A nanobody against a nucleoside 2-deoxyribosyltransferase

The target is a nucleoside 2-deoxyribosyltransferase from the Parcubacteria group, or possibly one domain of it.

Target sequence: MTYDYFVASRFRNKDFILPFVKQLREKGKTVYCFLETEPSQQYVGGLDADAEESMKQFEAITDYRNDPRVREIFETDMTALHASDTLVLLLPAGRSSHVEAGVAYGLDKKLVLVGEQKETESLYLIFNEVYNTADEFFNSI

Starting nanobody: QVQLVESGGALVQPGGSLRLSCAASGFTSDILMDRWYRQAPGKEREWVAGMNLLFRTISYEDSVKGRFTISRDDARNTVYLQMNSLKPEDTAVYYCNVLAERQYWGQGTQVTVSS

Modelled complex:
């Protein structure tokens, strides 16, 4: 597999995602992070962009099924997911990352949940391992 | 050290053809995707064509479908973009991009379509 970890979350959570990815790499892991790659940086916004404003602009795309920018994001993320060993969902997370977790489950990938669950969700049984904090996760690996 | 070197950019008249090359070297991980992007003066960089090596699919931006063809020589680790029926609107710097364990970019090659 090209990636040890596929990190799934939401763009608005970038201040948690980036240190998490850095710590994984410091432990010698290869990591796919959607925030770091074209086309996400090109179409949703870069690491310096206002996360809330960038997501509002992206969410306003109405004819998304015919938008090549949206298709390129989809293809890049799905290709990386297929080439990954383990998906890590970092809460709080959004709709796209939950779909990616479902795809990872269907592909028989290992799934890890990191973060506080505020509400019960039966589909979270797809996760093989659950950690309340990043520190608990990093102590386990 | 990973390197991507584009070549083949030139000045050409409308209706003409060019073939761009992207020679890849120094990769230690599998290449997952080969892509071509372009950036015209005063515009944002835009995706043009892509080859997914994992799923063995090829895709094109709508304005280049039927005119441009992406291909790969695995033995030379080189990606090509054959550009036919060139239009002034195709004038741009063309960049090759590779997704592997991370994303890599070449330095670009200038294509100018002008009378």
């Amino acid at each position: 597999m090209t990636y040890d970890y596929f990190v799934a979350s939401r763009f608005r959570n970038k201040d948690f995602i980036l240190p998490f990815v850095k710590q994984l790499r410091e432990k010698g892991k290869t990591v796919y992070c959607f925030l770091e790659t074209e086309p996400s940086q090109q179409y949703v916004g870069g690491l310096d962009a206002d996360a809330e404003e960038s997501m509002k602009q992206f969410e306003a795309i109405t004819d998304y099924r015919n938008d090549p920018r949206v298709r390129e994001i989809f293809e890049t993320d799905m290709t990386a997911l297929h080439a990954s060993d383990t998906l890590v969902l970092l809460l709080p997370a959004g709709r796209s990352s939950h779909v990616e977790a479902g795809v990872a489950y269907g592909l028989d990938k290992k799934l890890v949940l990191v973060g506080e669950q505020k509400e019960t969700e039966s589909l979270y049984l797809i996760f093989n391992e659950v950690y309340n904090t990043a520190d608990e996760f990093f102590n386990s690996i | 050290q990973v390197q991507l070197v584009e070549s083949g950019g030139a000045l050409v008249q409308p209706g003409g053809s060019l073939r761009l090359s992207c020679a890849a070297s120094g990769f230690t991980s599998d290449i997952l995707m080969d892509r071509w992007y372009r950036q015209a003066p005063g515009k944002e960089r835009e995706w043009v064509a892509g080859m997914n090596l994992l799923f063995r699919t090829i895709s094109y931006e709508d304005s280049v479908k039927g005119r441009f063809t992406i291909s790969r020589d695995d033995a030379r680790n080189t990606v090509y973009l054959q550009m036919n029926s060139l239009k002034p609107e195709d004038t741009a710097v063309y960049y090759c991009n590779v997704l592997a364990e991370r994303q890599y970019w070449g330095q670009g090659t200038q294509v100018t379509v002008s009378s």

The site centres on a helix running through target E72, E75, T76, T79 and H82, flanked by target T2 and Y3 near the N-terminus and by target E38. The nanobody meets it with all three CDRs and part of its framework. Numbering is sequential along each chain, not by an antibody scheme.

Every structure and effect on binding described here is computed, not measured. Each step makes substitutions in the best nanobody so far, called the parent, and is judged against it.

Step 1. F55L replaces a CDR2 phenylalanine that rests against target T79 and H82. Predicted affinity falls relative to the parent. Leucine still reaches target H82 but loses T79, which suggests that the broad aromatic ring spans this patch better than a branched chain.

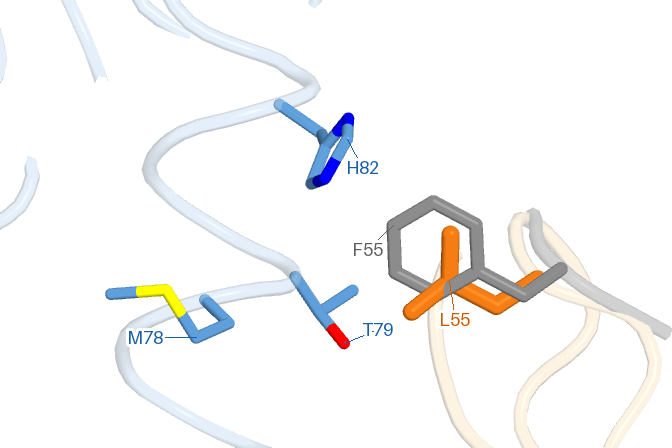
F55L beside target M78, T79 and H82, with the old side chain gray, the new one orange and target residues blue. Dashes in these pictures mark polar contacts in a single prediction; only those that persist from model to model count as bonds in the text.

Step 2. D30N, R35K, L54I and F55N are made together. In CDR1, D30 grazes target T2 and R35 hydrogen-bonds to target T76, while L54 and F55 in CDR2 cover target T79 and H82. The variant's modelled hold is looser than the parent's. K35 keeps the hydrogen bond and adds a salt bridge to target E72, but I54 only brushes the helix and N55 has no lasting contact. Lost CDR2 packing is a plausible cause, though no substitution is isolated.

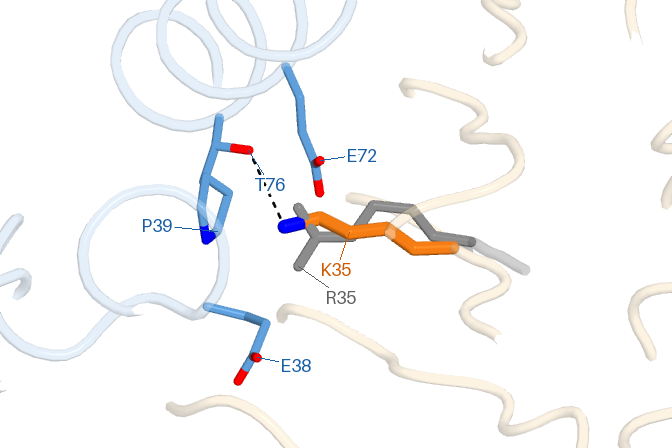
R35K with target E38, P39, E72 and T76.

Step 3. Q103E alters a CDR3 glutamine lying against target T37 and E38. It is predicted to leave affinity about unchanged, and the parent stays. Glutamate keeps that packing and hydrogen-bonds to the backbone of target E38. Any gain may be offset by placing one acid beside another.

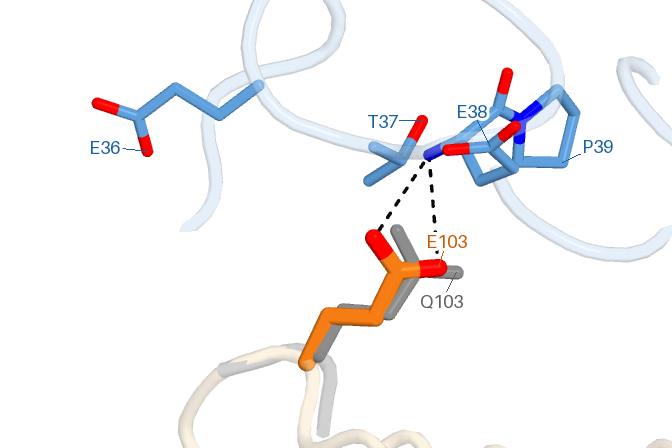
Q103E with target E36, T37, E38 and P39.

Step 4. E101Q removes the charge from a CDR3 residue that only skims target T2, Y3 and V31. The computed association is stronger than the parent's, and the variant becomes the new parent. Q101 settles against target T30. Elsewhere, nanobody R102 meets target R25 despite their like charges, and framework E44 pairs with target R69. A neutral amide is probably easier than a carboxylate to withdraw from water at this edge.

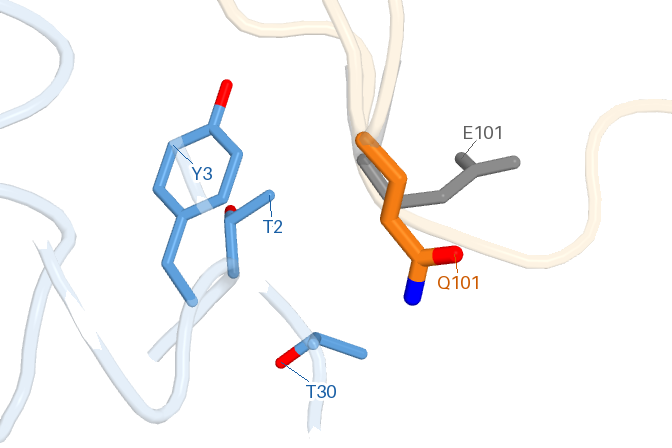
E101Q with target T2, Y3 and T30.

Step 5. D30E, M33I, L99F and R102Y are combined. D30 grazes target T2, M33 lies on target T79, L99 lightly touches target Y3 and T76, and R102 sits against target R25. Predicted affinity rises, and all four are carried forward. F99 now contacts target Y32, T76 and A80, and I33 bridges target E75 and T79, while E30 and Y102 make little or no contact. Nanobody R35 gains a salt bridge to target E75, and F55 extends to target M78. Fuller packing and relief of the arginine repulsion may both help, but the credit cannot be divided.

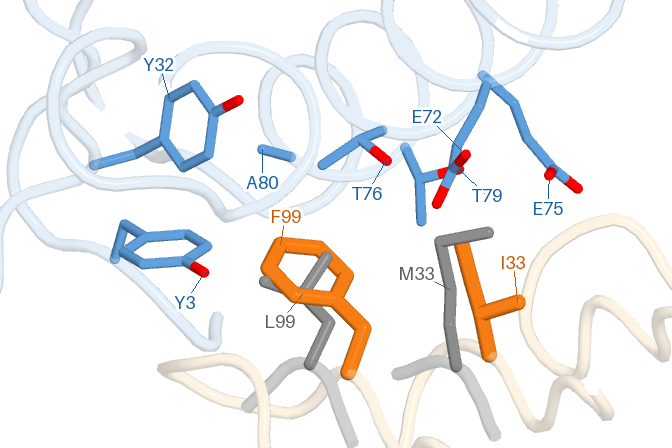
M33I and L99F with target Y3, Y32, E75, T76, T79 and A80.

Step 6. F55L, A100S, Q101E and Q103D are introduced together. F55 covers target M78, T79 and H82, A100 and Q101 hydrogen-bond through their backbones to target Y3, and Q103 engages target E38 and P39. The modelled grip is far looser than the parent's. The nanobody adopts a different pose, with L55 on target L90 and V114 and D103 paired with target R10. The set repeats step 1 and reverses step 4, so several changes probably undermine the original fit.

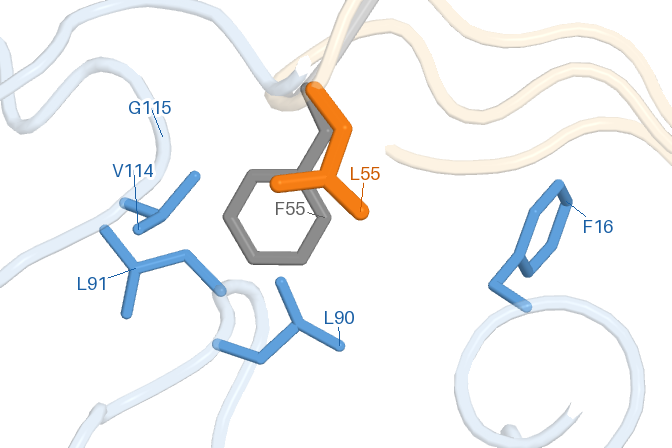
F55L with target F16, L90, L91, V114 and G115, the parent superposed on the variant's pose.

Step 7. F55A removes the ring that covers target M78, T79 and H82. It is predicted to reduce affinity sharply. Alanine makes no persistent contact with the target. Together with step 1, this suggests that the patch needs a large nonpolar surface, which leucine supplies in part and a methyl group cannot.

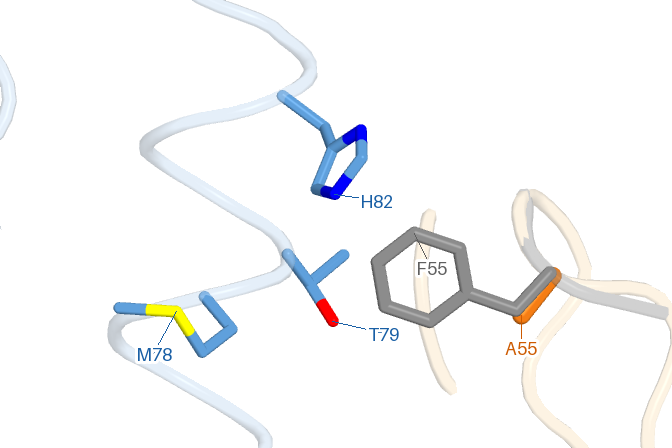
F55A with target M78, T79 and H82.

Step 8. D34L changes a CDR1 aspartate that has no regular contact with the target. Computed binding is stronger than the parent's, and L34 is kept. Leucine does not engage the target either. Framework W47 gains contact with target E72 while R35 loses a salt bridge to it, so the contacts do not explain the gain. This position usually faces a nanobody's core, where leucine may support the loop better than a buried charge.

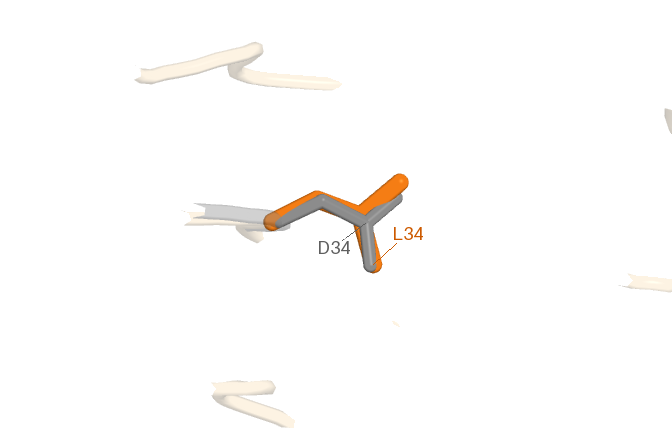
D34L, with no target residue near enough to be drawn.

Step 9. S59D places an acid in CDR2 where serine just reaches target R71. Predicted affinity stays roughly level, and the parent is retained. D59 forms a salt bridge with target R71, and framework R45 forms one with target E38. Such pairs at an interface's rim may do little more than repay the cost of shedding water.

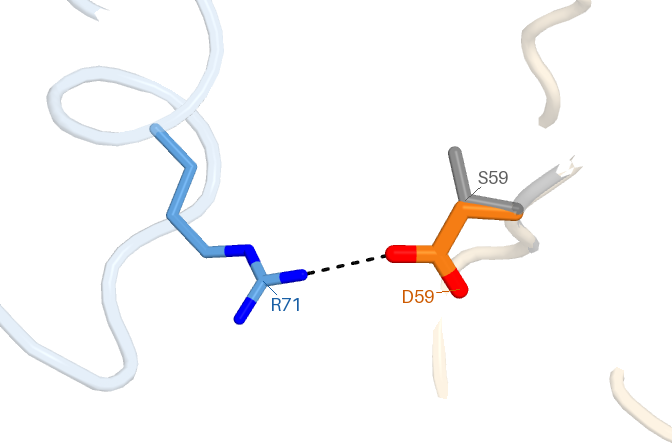
S59D with target R71.

Step 10. I33T, N52K, F55S and S59E are made at once. I33 lies against target E75 and T79, N52 hydrogen-bonds to both, F55 covers target M78, T79 and H82, and S59 grazes target R71. The expected hold is much looser than the parent's, and no reliable placement of the nanobody emerges. Losing the ring at 55 could be enough, given step 7, but the individual effects are unknown.

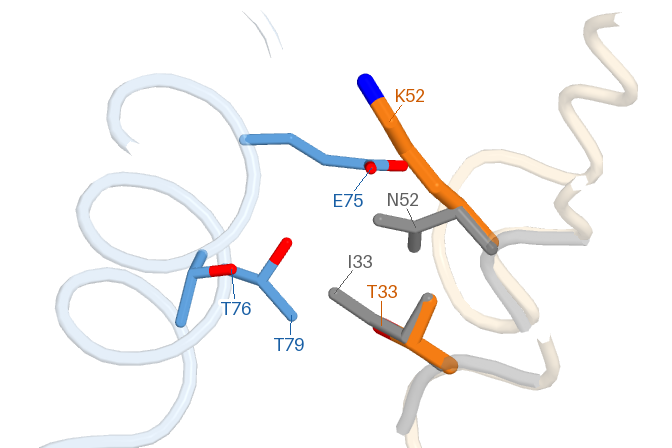
I33T and N52K with target E75, T76 and T79, the variant superposed on the parent's pose.

Step 11. L54N exchanges a leucine resting on target T79 and H82 for an amide of similar size. It is predicted to lower affinity. N54 keeps target T79 but loses H82, suggesting that nonpolar cover of the histidine matters here as well as at position 55.

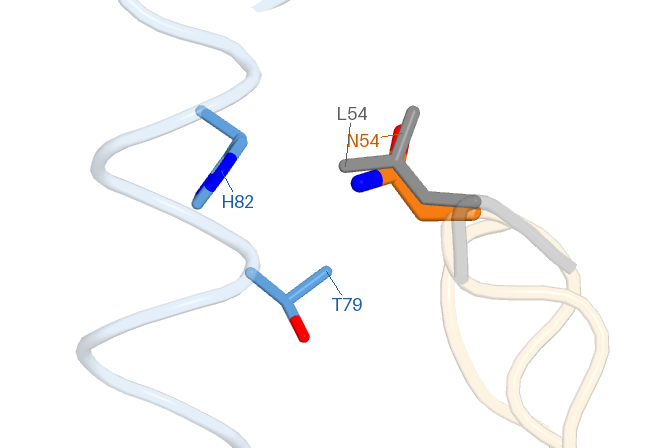
L54N with target T79 and H82.

Step 12. L32P replaces a CDR1 leucine that contacts target T2 and T79. The computed association is far weaker than the parent's, and the pose becomes uncertain. Proline shortens the side chain, removes a backbone NH and restricts the loop, any of which could disturb the fit.

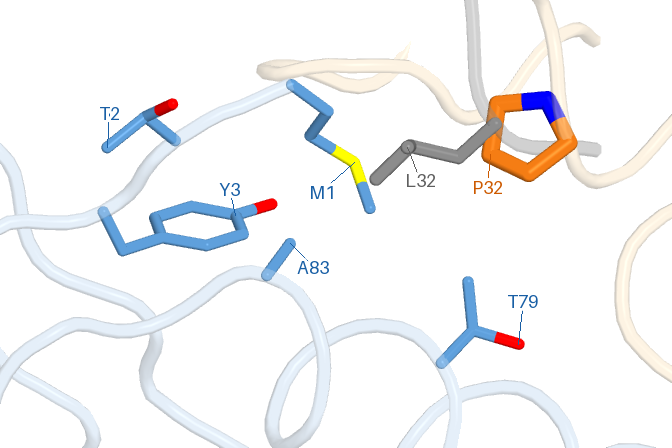
L32P with target T2, Y3, T79 and A83.

Step 13. R35A removes an arginine that forms a salt bridge with target E75 and a hydrogen bond with target T76. Predicted affinity falls steeply. Alanine holds neither partner, and nanobody Q101 also loses its packing against target T2 and Y3. A long, positive side chain appears to anchor the nanobody to this acidic stretch of helix.

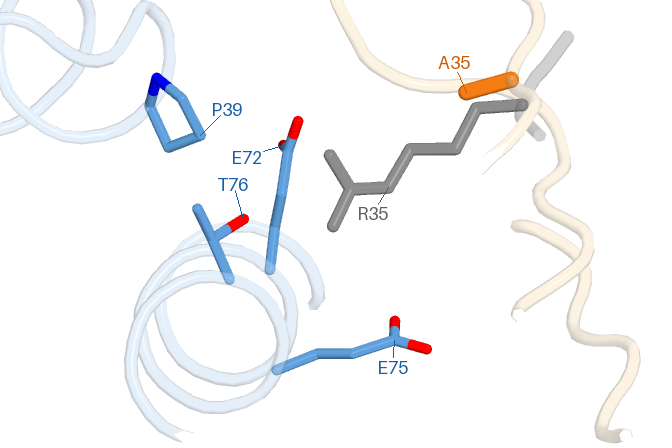
R35A with target P39, E72, E75 and T76.

Step 14. L32F enlarges the leucine that touches target T2 and T79. The modelled hold is far looser than the parent's. Phenylalanine keeps both partners and adds target A83, while nanobody Q101 loses its packing on target Y3. The contacts alone do not explain so large a loss, although the ring may crowd a space that leucine fits.

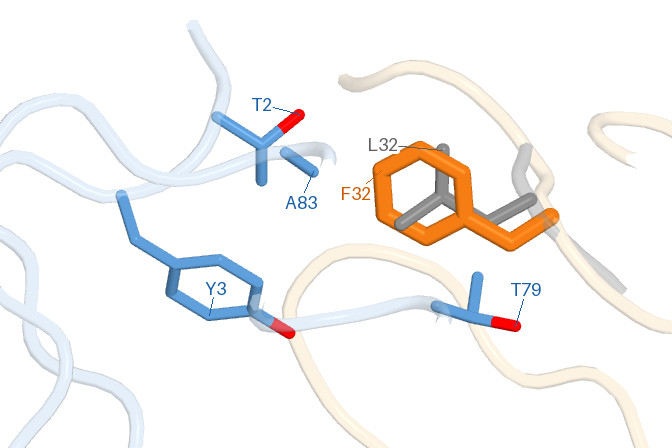
L32F with target T2, Y3, T79 and A83.

Step 15. F99D puts an acid in place of the CDR3 ring lodged against target Y32, T76 and A80. It is predicted to reduce affinity greatly. D99 merely brushes target T76. Nanobody R35 loses its salt bridge to target E75, and Q101 its packing on target T2 and Y3. A short, charged side chain probably leaves this largely nonpolar patch uncovered and unsettles the neighbouring contacts.

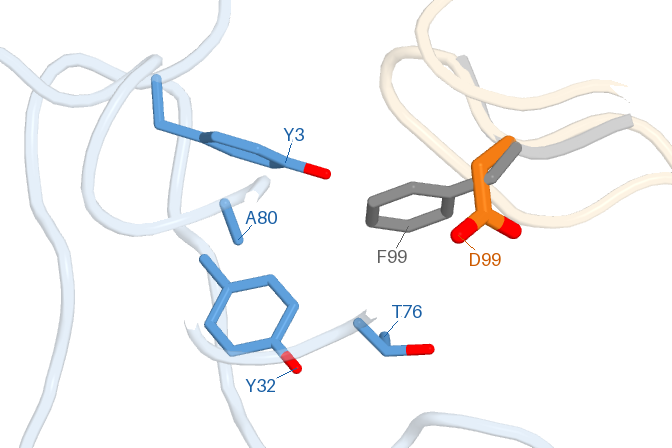
F99D with target Y3, Y32, T76 and A80.

Step 16. F55L, R56K, Q101E and Q103D are combined. F55 covers target M78, T79 and H82, R56 has no settled partner, Q101 engages target T2 and Y3, and Q103 lies against target E38. Computed binding is much weaker than the parent's. The nanobody shifts, bringing L55 to target V114 and A134, K56 to target T133 and D103 to target R10. The resemblance to step 6 points to the three shared substitutions without separating them.

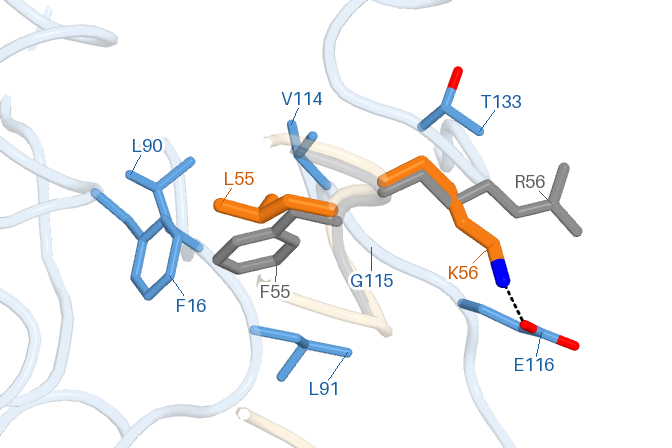
F55L and R56K with target L90, V114, E116 and T133, the parent superposed on the variant's pose.

Step 17. I33H, N52A, F55N and S59E are made together. I33 and N52 engage target E75 and T79, F55 spans target M78, T79 and H82, and S59 skims target R71. Predicted affinity drops sharply, and the nanobody cannot be placed with confidence. As in step 10, changing both the packing and the hydrogen bonding along the helix seems to remove too much, though no single cause can be assigned.

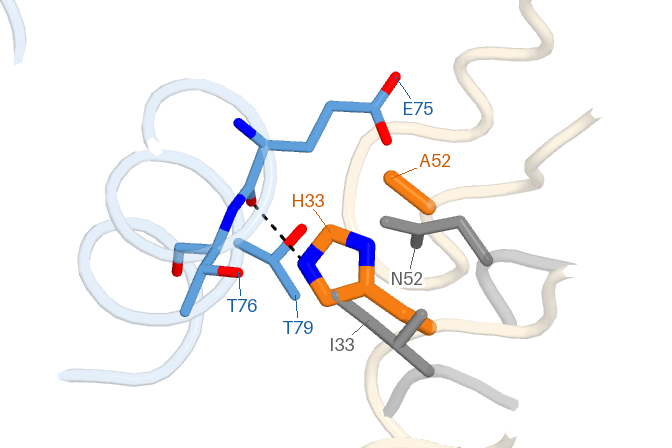
I33H and N52A with target E75, T76 and T79.

Step 18. Y102F removes the hydroxyl from a CDR3 tyrosine in slight contact with target Y3 and R25. The modelled hold is about as firm as the parent's, and the tyrosine stays. F102 lies against target R25, and the hydroxyl appears to matter little at this peripheral position.

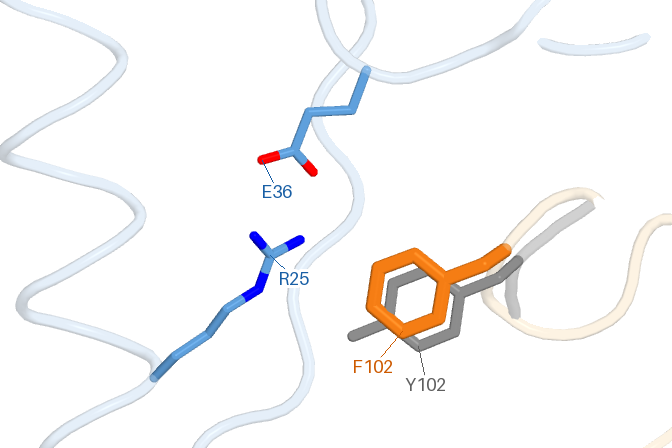
Y102F with target R25 and E36.

The best design is the one reached in step 8, carrying D30E, M33I, D34L, L99F, E101Q and R102Y. Its predicted binding is far stronger than that of the starting nanobody, and its interface is modelled with confidence.

Final nanobody: QVQLVESGGALVQPGGSLRLSCAASGFTSEILILRWYRQAPGKEREWVAGMNLLFRTISYEDSVKGRFTISRDDARNTVYLQMNSLKPEDTAVYYCNVFAQYQYWGQGTQVTVSS

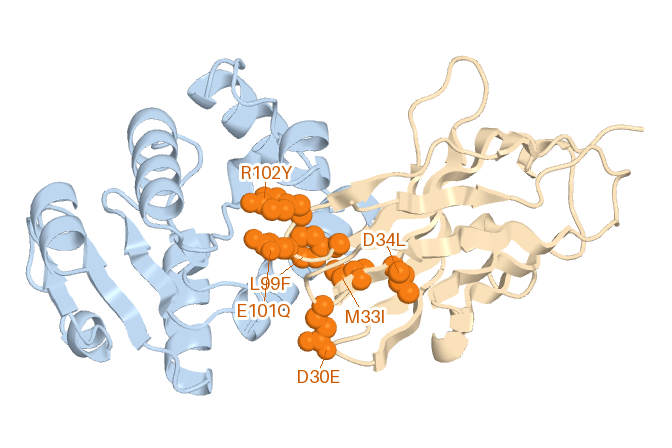
The whole final complex, with the target pale blue, the nanobody pale orange and the side chains that differ from the start as orange spheres.

The predictions favor a binder that covers the target's helix with nonpolar side chains and meets its acidic part with a positive charge. That means an aromatic ring at nanobody position 55 over target M78, T79 and H82, leucine beside it at 54, and a large hydrophobic residue at 99 against target Y32, T76 and A80. Position 35 calls for a long basic side chain, here arginine, reaching target E75 and T76. Leucine is preferred at 32, neutral glutamine at 101 by the target's N-terminus, and leucine over aspartate at 34. Nanobody I33 and N52 engage target E75 and T79, while framework Y37 and W47 rest on target E72 and W105 on target E38, although none of these is tested alone.

The predictions disfavor shrinking 35 or 55, a polar amide at 54, proline or phenylalanine at 32, and acids at 99 or 101. Extra polar contacts at 59 and 103 bring no clear computed gain, so the central packing and the arginine anchor deserve priority.